How does a binder hold on to a surface where greasy and charged side chains lie side by side? The site on this DUF1476 domain-containing protein from Rhizobium is mostly helical, with leucines, isoleucines and a tryptophan set among glutamates and arginines. Covering the nonpolar groups is favorable, but any polar group buried with them needs a partner to replace the water it loses.

Target sequence: MCIILSAFNNSLLNEGLKQGMLMITMRDRAQALEMKYTQEQTWLFRAEARRNKLIGLWAAETMGAQDPLGYATNLAEWGVEHPTDVQLIDRLRQDFTAANVVLNEDEITSRMHALLIEILEEMRT

Starting binder, a nanobody (VHH): QLQLVESGGGLVQAGGSMRLSCAASRNVIFYSMGWHRQAPGKQRELVAKISFSRANYADSVKGRFTISRDNTKNTVYLQMNSLKVEDTAVYYCAAESFVGGNTYWGQGTQVTVSS

A model of the two together, with the target as the first chain:
Amino acid sequence: MCIILSAFNNSLLNEGLKQGMLMITMRDRAQALEMKYTQEQTWLFRAEARRNKLIGLWAAETMGAQDPLGYATNLAEWGVEHPTDVQLIDRLRQDFTAANVVLNEDEITSRMHALLIEILEEMRT
Amino acid sequence: QLQLVESGGGLVQAGGSMRLSCAASRNVIFYSMGWHRQAPGKQRELVAKISFSRANYADSVKGRFTISRDNTKNTVYLQMNSLKVEDTAVYYCAAESFVGGNTYWGQGTQVTVSS
């Protein structure tokens, strides 16, 4: 805990306290910026996970899966280790092919982009 | 803001068919879409809803009504067959976001089924 001395005007001690308080202020600003950056990265990570889960629910319904929530949860967990949109589309392509269902890849790309924007806006409110 | 506009209501004889449409002002891919109705003196009740492609219906309309959606046109439909006088109501389109729980309502369209 930084203890702020209530001492008044002292020559050498006052200069040391000013320098110490300046370093504390700069440290507090650096910590605040790091926390803001960490919060923004956490928001994006959570938004992408929610997007992937919603994409998974859509995909499971489209393919006629018996357990849409199970598929969606698996896809979202898989997406944590495979973070690019290309990787997600490749996974969907493989799954749709296995299910004999045609995948419109242009539509999926548009849905992924639009959905992420909607989720980020919802999280900000 | 999402705006919803219903159309297709009107007068129809019992046993007849009618199709309602609900046009959205923007993309609704990630909204659960539904139709509700309110008869005079009654509370608004859910008639049908559709997630991405899976539909659910009130017991009173199963087998007679079909909900569908066309996301390329931002439109949801309610096909109503074998209409009964009891189906007379104002029909409202509703959209509920999968991501945030916001619900948007249309102004309603009157459906009147005459004997």

Residues are numbered sequentially along each chain, not by an antibody scheme. All structures and outcomes here are computed predictions, and none has been checked by experiment.

At the start, the binder's CDR1 loop rests F30 on target L115. In CDR2, S51, F52, S53 and R54 all hydrogen-bond to target E61, and F52 also lies against target L57 and W58. In CDR3, F98 meets target L54, while V99 reaches target R50, I119 and E122. Each mutant is made from, and compared with, the best design so far, called the incumbent.

What does S51->R in the binder's CDR2 do?

Result: The mutant is a poorer predicted binder, so S51 stays. The serine hydrogen-bonds to target E61, and with arginine the complex cannot be modelled reliably. Although arginine can pair with a carboxylate, it is probably too long for a place where a short hydroxyl already reaches.

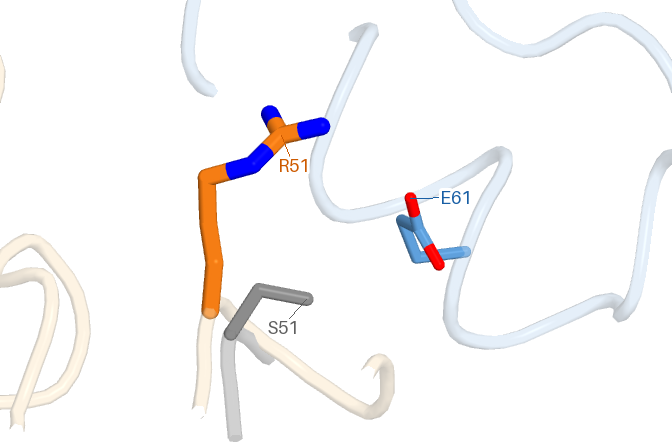
Binder S51->R beside target E61, with the old side chain gray, the new one orange and the target's residues blue. The close-ups each come from a single predicted structure, whose polar contacts are dashed; the text follows the consensus of the predictions, so the two can differ.

How does the binder fare with S53->T, in the same loop?

Result: The predicted effect is positive, and T53 joins the incumbent. Threonine keeps both the backbone and the side-chain hydrogen bonds that serine makes to target E61, so the contacts do not explain the gain. Its branched side chain may help steady the loop.

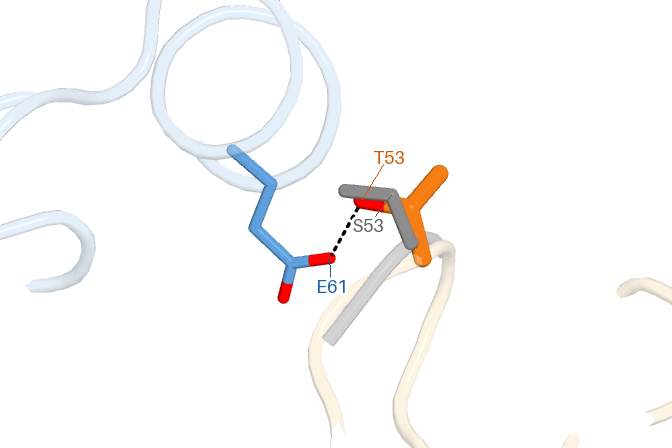
Binder S53->T, shown with target E61.

What follows from S51->Y in CDR2?

Result: This mutant underperforms badly in silico and is set aside. Where serine hydrogen-bonds to target E61, tyrosine yields no dependable binding geometry. It also carries a hydroxyl, but at the far end of a rigid ring, which suggests the same shortage of room as with arginine.

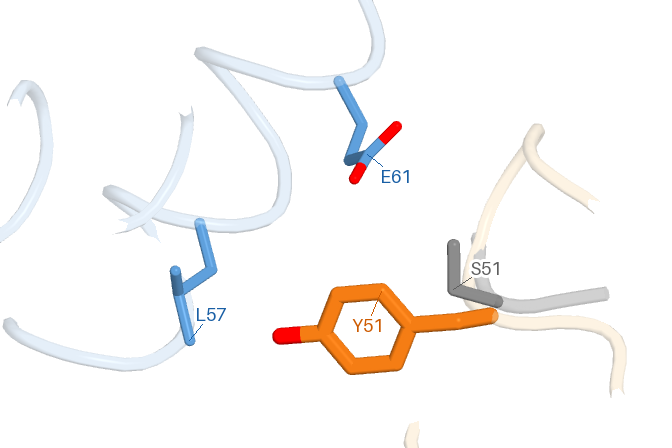
Binder S51->Y, shown with target L57 and E61.

Does F52->Y in CDR2 help or hurt?

Result: It gives a poorer predicted binder, and F52 is retained. Phenylalanine nestles against target L57, W58 and E61 while its backbone hydrogen-bonds to E61. The tyrosine mutant has no clear placement. The only addition is a hydroxyl, which may be crowded or left without a polar partner.

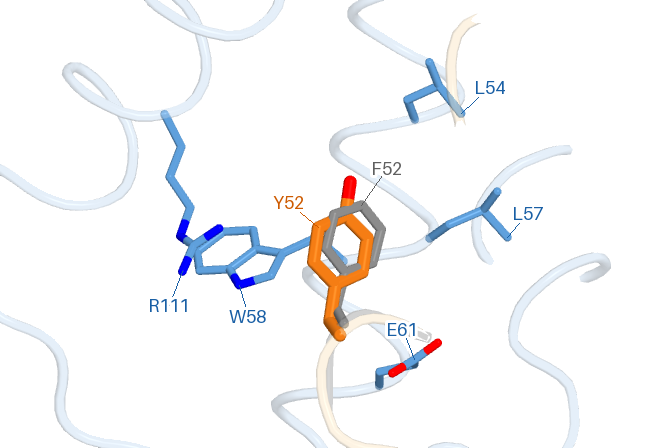
Binder F52->Y among target L54, L57, W58, E61 and R111.

What is the effect of F98->I in CDR3?

Result: The predicted effect is negative, leaving the incumbent unchanged. F98 lies against target L54, whereas the isoleucine mutant cannot be positioned with confidence. Both side chains are nonpolar, so the reach or flat shape of the ring seems to matter.

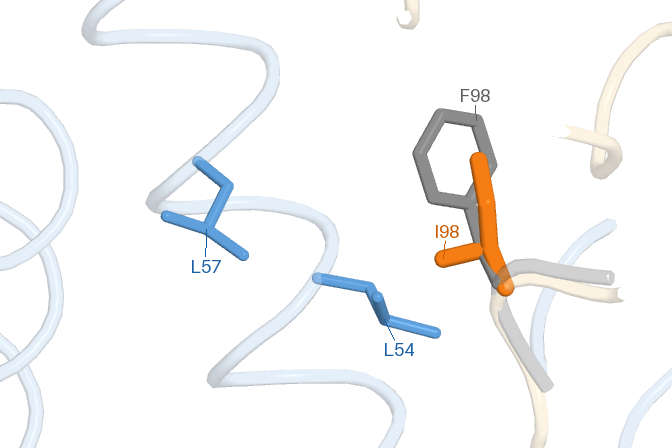
Binder F98->I near target L54 and L57.

How does G100->P, also in CDR3, compare?

Result: It is a far poorer predicted binder and is dropped. Glycine only grazes target R50 and E122, and with proline no trustworthy complex emerges. Proline restricts the backbone and removes its amide hydrogen, so it may distort the loop next to binder V99.

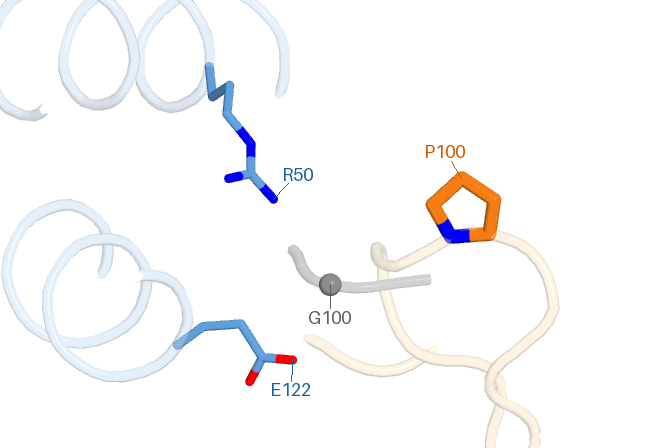
Binder G100->P laid onto the earlier design's pose, with target R50 and E122.

What happens with F30->Y in CDR1?

Result: The predicted effect is strongly negative, so F30 remains. In the incumbent, this ring sits against target A114, L115 and E118, while the mutant's docking is uncertain. A plausible reading is that the ring fits too closely against the helix to accept a hydroxyl at its tip.

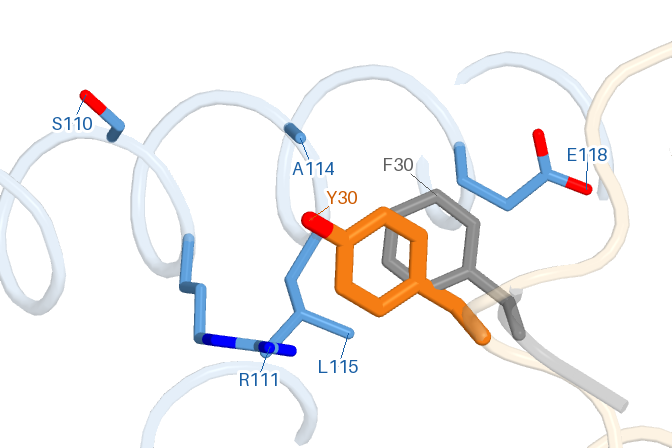
Binder F30->Y among target S110, R111, A114, L115 and E118.

Where does G100->I in CDR3 rank?

Result: It underperforms the incumbent in silico and is not kept. Glycine's faint contact with target R50 and E122 gives way to an unresolved binding mode. A bulky, branched hydrocarbon is probably a poor match for these charged neighbors.

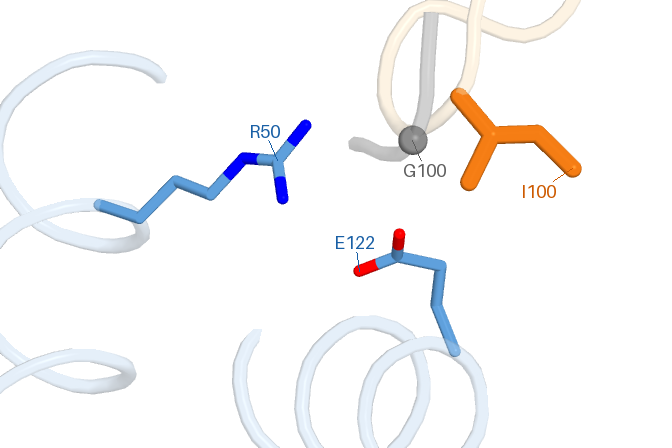
Binder G100->I near target R50 and E122.

And what of G100->S?

Result: The mutant is a better predicted binder and becomes the incumbent. Glycine brushes target R50 and E122, serine brushes only E122, and elsewhere binder F30 loses its packing against target E118. These contacts do not account for the improvement, though a small polar residue may suit the charged surroundings while making the loop less floppy.

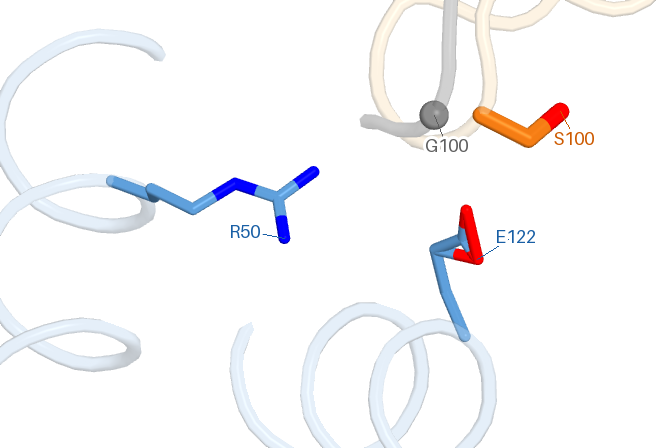
Binder G100->S near target R50 and E122.

What does F98->R in CDR3 do?

Result: It underperforms by a wide margin in silico, and F98 stays. In this incumbent, phenylalanine makes only light contact with target L54. Arginine skims target L54, L57 and E61 without forming a salt bridge, so it likely brings a charge next to the leucines for little return.

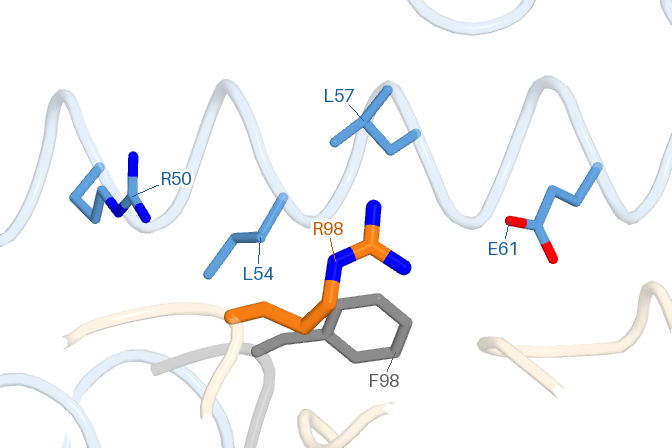
Binder F98->R with target R50, L54, L57 and E61.

How does the binder respond to T53->G in CDR2?

Result: The predicted effect is large and negative, so T53 is kept. Threonine's backbone hydrogen-bonds to target E61, and the glycine mutant finds no convincing position. Glycine could in principle make the same bond, which suggests that having a side chain here helps hold the backbone in shape.

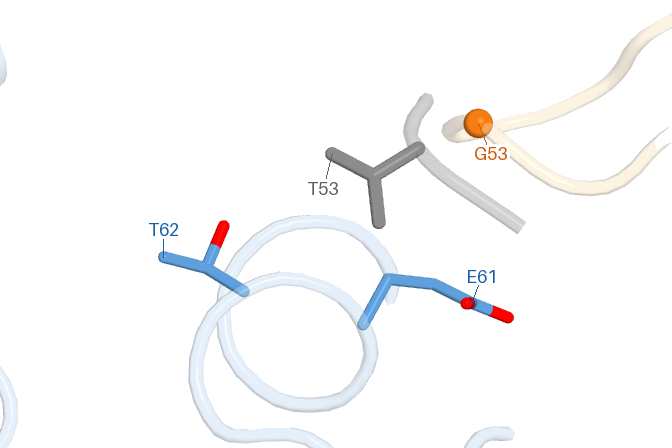
Binder T53->G beside target E61 and T62.

What about T53->M at the same position?

Result: The predicted effect is about neutral, and the incumbent keeps T53. Methionine preserves the backbone hydrogen bond to target E61 and adds packing against E61 and T62. Neither a hydroxyl nor branching appears essential, perhaps because this packing makes up for their absence.

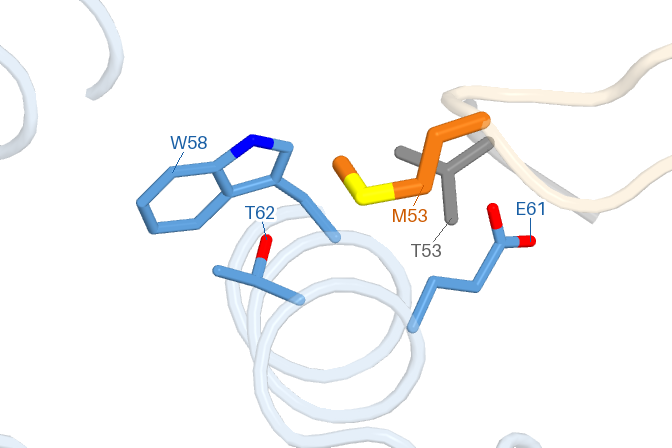
Binder T53->M beside target W58, E61 and T62.

Does S100->T in CDR3 help or hurt?

Result: This is a poorer predicted binder, so S100 stands. Threonine presses on target E122, which serine scarcely reaches, but binder V99 loses its packing against target E118. The extra methyl group may nudge the loop, gaining one contact at the expense of a more useful one.

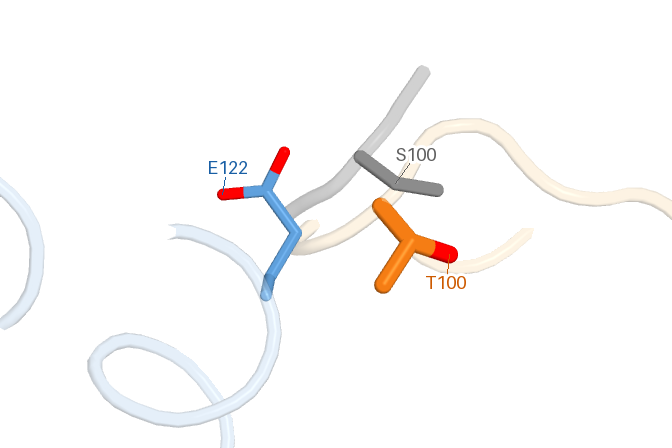
Binder S100->T, shown with target E122.

How does S100->L compare with the incumbent?

Result: It underperforms heavily in silico and is discarded. Serine lies just within reach of target E122, while the leucine mutant gives no reliable arrangement. Together with isoleucine and threonine, this points to a position with little tolerance for anything larger than serine.

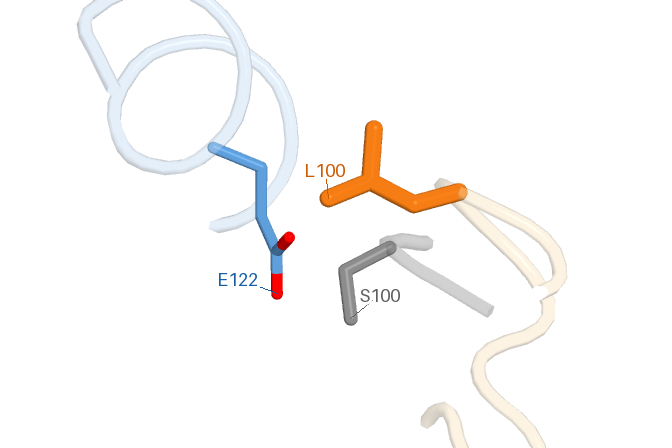
Binder S100->L, shown with target E122.

What follows from V99->P in CDR3?

Result: The mutant is a much poorer predicted binder, and V99 remains. Valine makes a backbone hydrogen bond to target R50 and rests against target E118, I119 and E122. With proline, the binder's placement becomes uncertain. The ring probably alters the backbone geometry that supports both the bond and the packing.

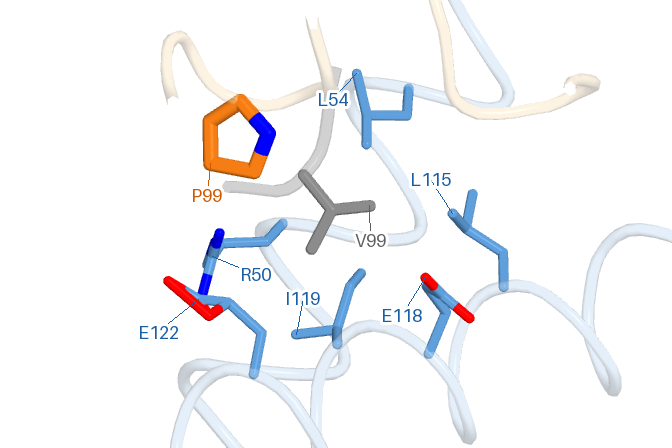
Binder V99->P laid onto the earlier design's pose, with target R50, L54, L115, E118, I119 and E122.

What is the effect of F52->M in CDR2?

Result: The predicted effect is sharply negative, so F52 stays. Phenylalanine lies across target L57, W58 and E61, with a backbone hydrogen bond to E61, and methionine produces no credible complex. A flexible nonpolar chain apparently cannot replace the broad, rigid face of the ring.

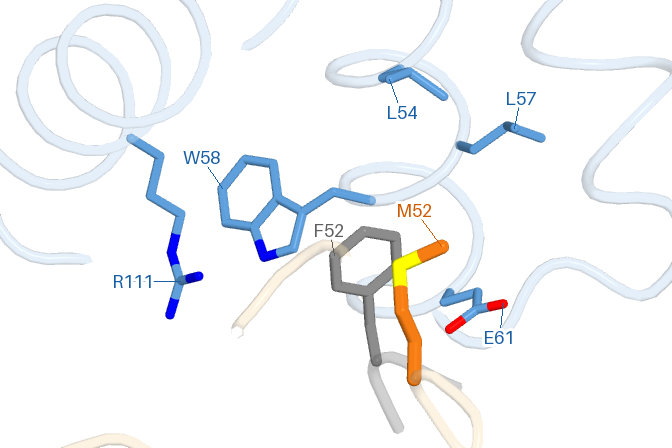
Binder F52->M among target L54, L57, W58, E61 and R111.

How does the binder fare with I29->F in CDR1?

Result: It outperforms the incumbent by a wide margin in silico and replaces it. Isoleucine only grazes target R111, whereas phenylalanine settles against both W58 and R111. Aromatic rings pair well with tryptophan and arginine, and this new packing seems to outweigh the lost contact between binder F30 and target A114.

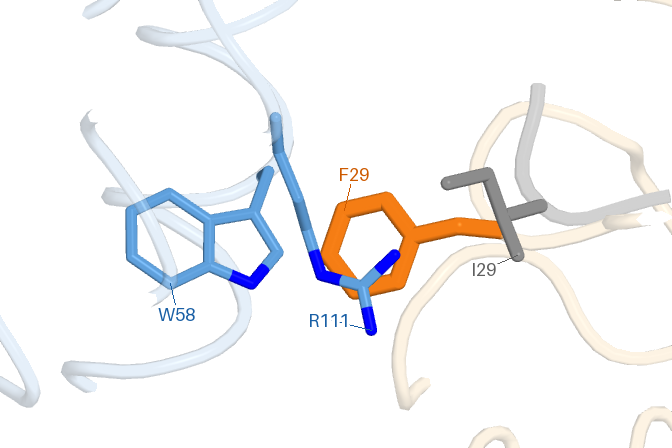
Binder I29->F beside target W58 and R111.

The best design overall carries I29->F/S53->T/G100->S. It is a far better predicted binder than the start, and its interface is modelled with confidence.

Final sequence: QLQLVESGGGLVQAGGSMRLSCAASRNVFFYSMGWHRQAPGKQRELVAKISFTRANYADSVKGRFTISRDNTKNTVYLQMNSLKVEDTAVYYCAAESFVSGNTYWGQGTQVTVSS

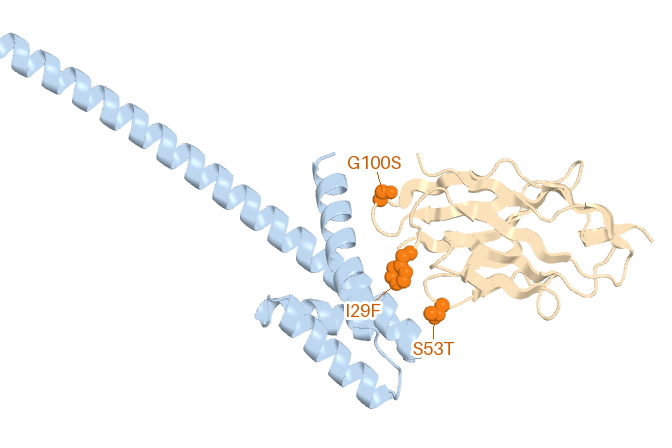
The whole final complex, with the target pale blue, the binder pale orange and the side chains that differ from the start as orange spheres.

What, then, does this target want from a binder? The predictions favor phenylalanines over its nonpolar surface: binder F29 on target W58 and R111, F30 on target I55, R111 and L115, F52 on target L57, W58 and E61, and F98 on target L54. Beside them, binder V99 packs against target E118, I119 and E122 and hydrogen-bonds through its backbone to target R50.

The polar anchor is target E61, which takes hydrogen bonds from the binder's S51 and T53 side chains and from the backbone of F52, T53 and R54. Binder R54 also rests on target P68 and bonds to the backbone of target A65. Of the residues tried, a small serine does best at binder positions 51 and 100, while position 53 accepts threonine or methionine.

The predictions disfavor tyrosine at binder positions 30 and 52, loss of the ring at 52 or 98, bulk at 51 or 100, glycine at 53, and proline at 99 or 100.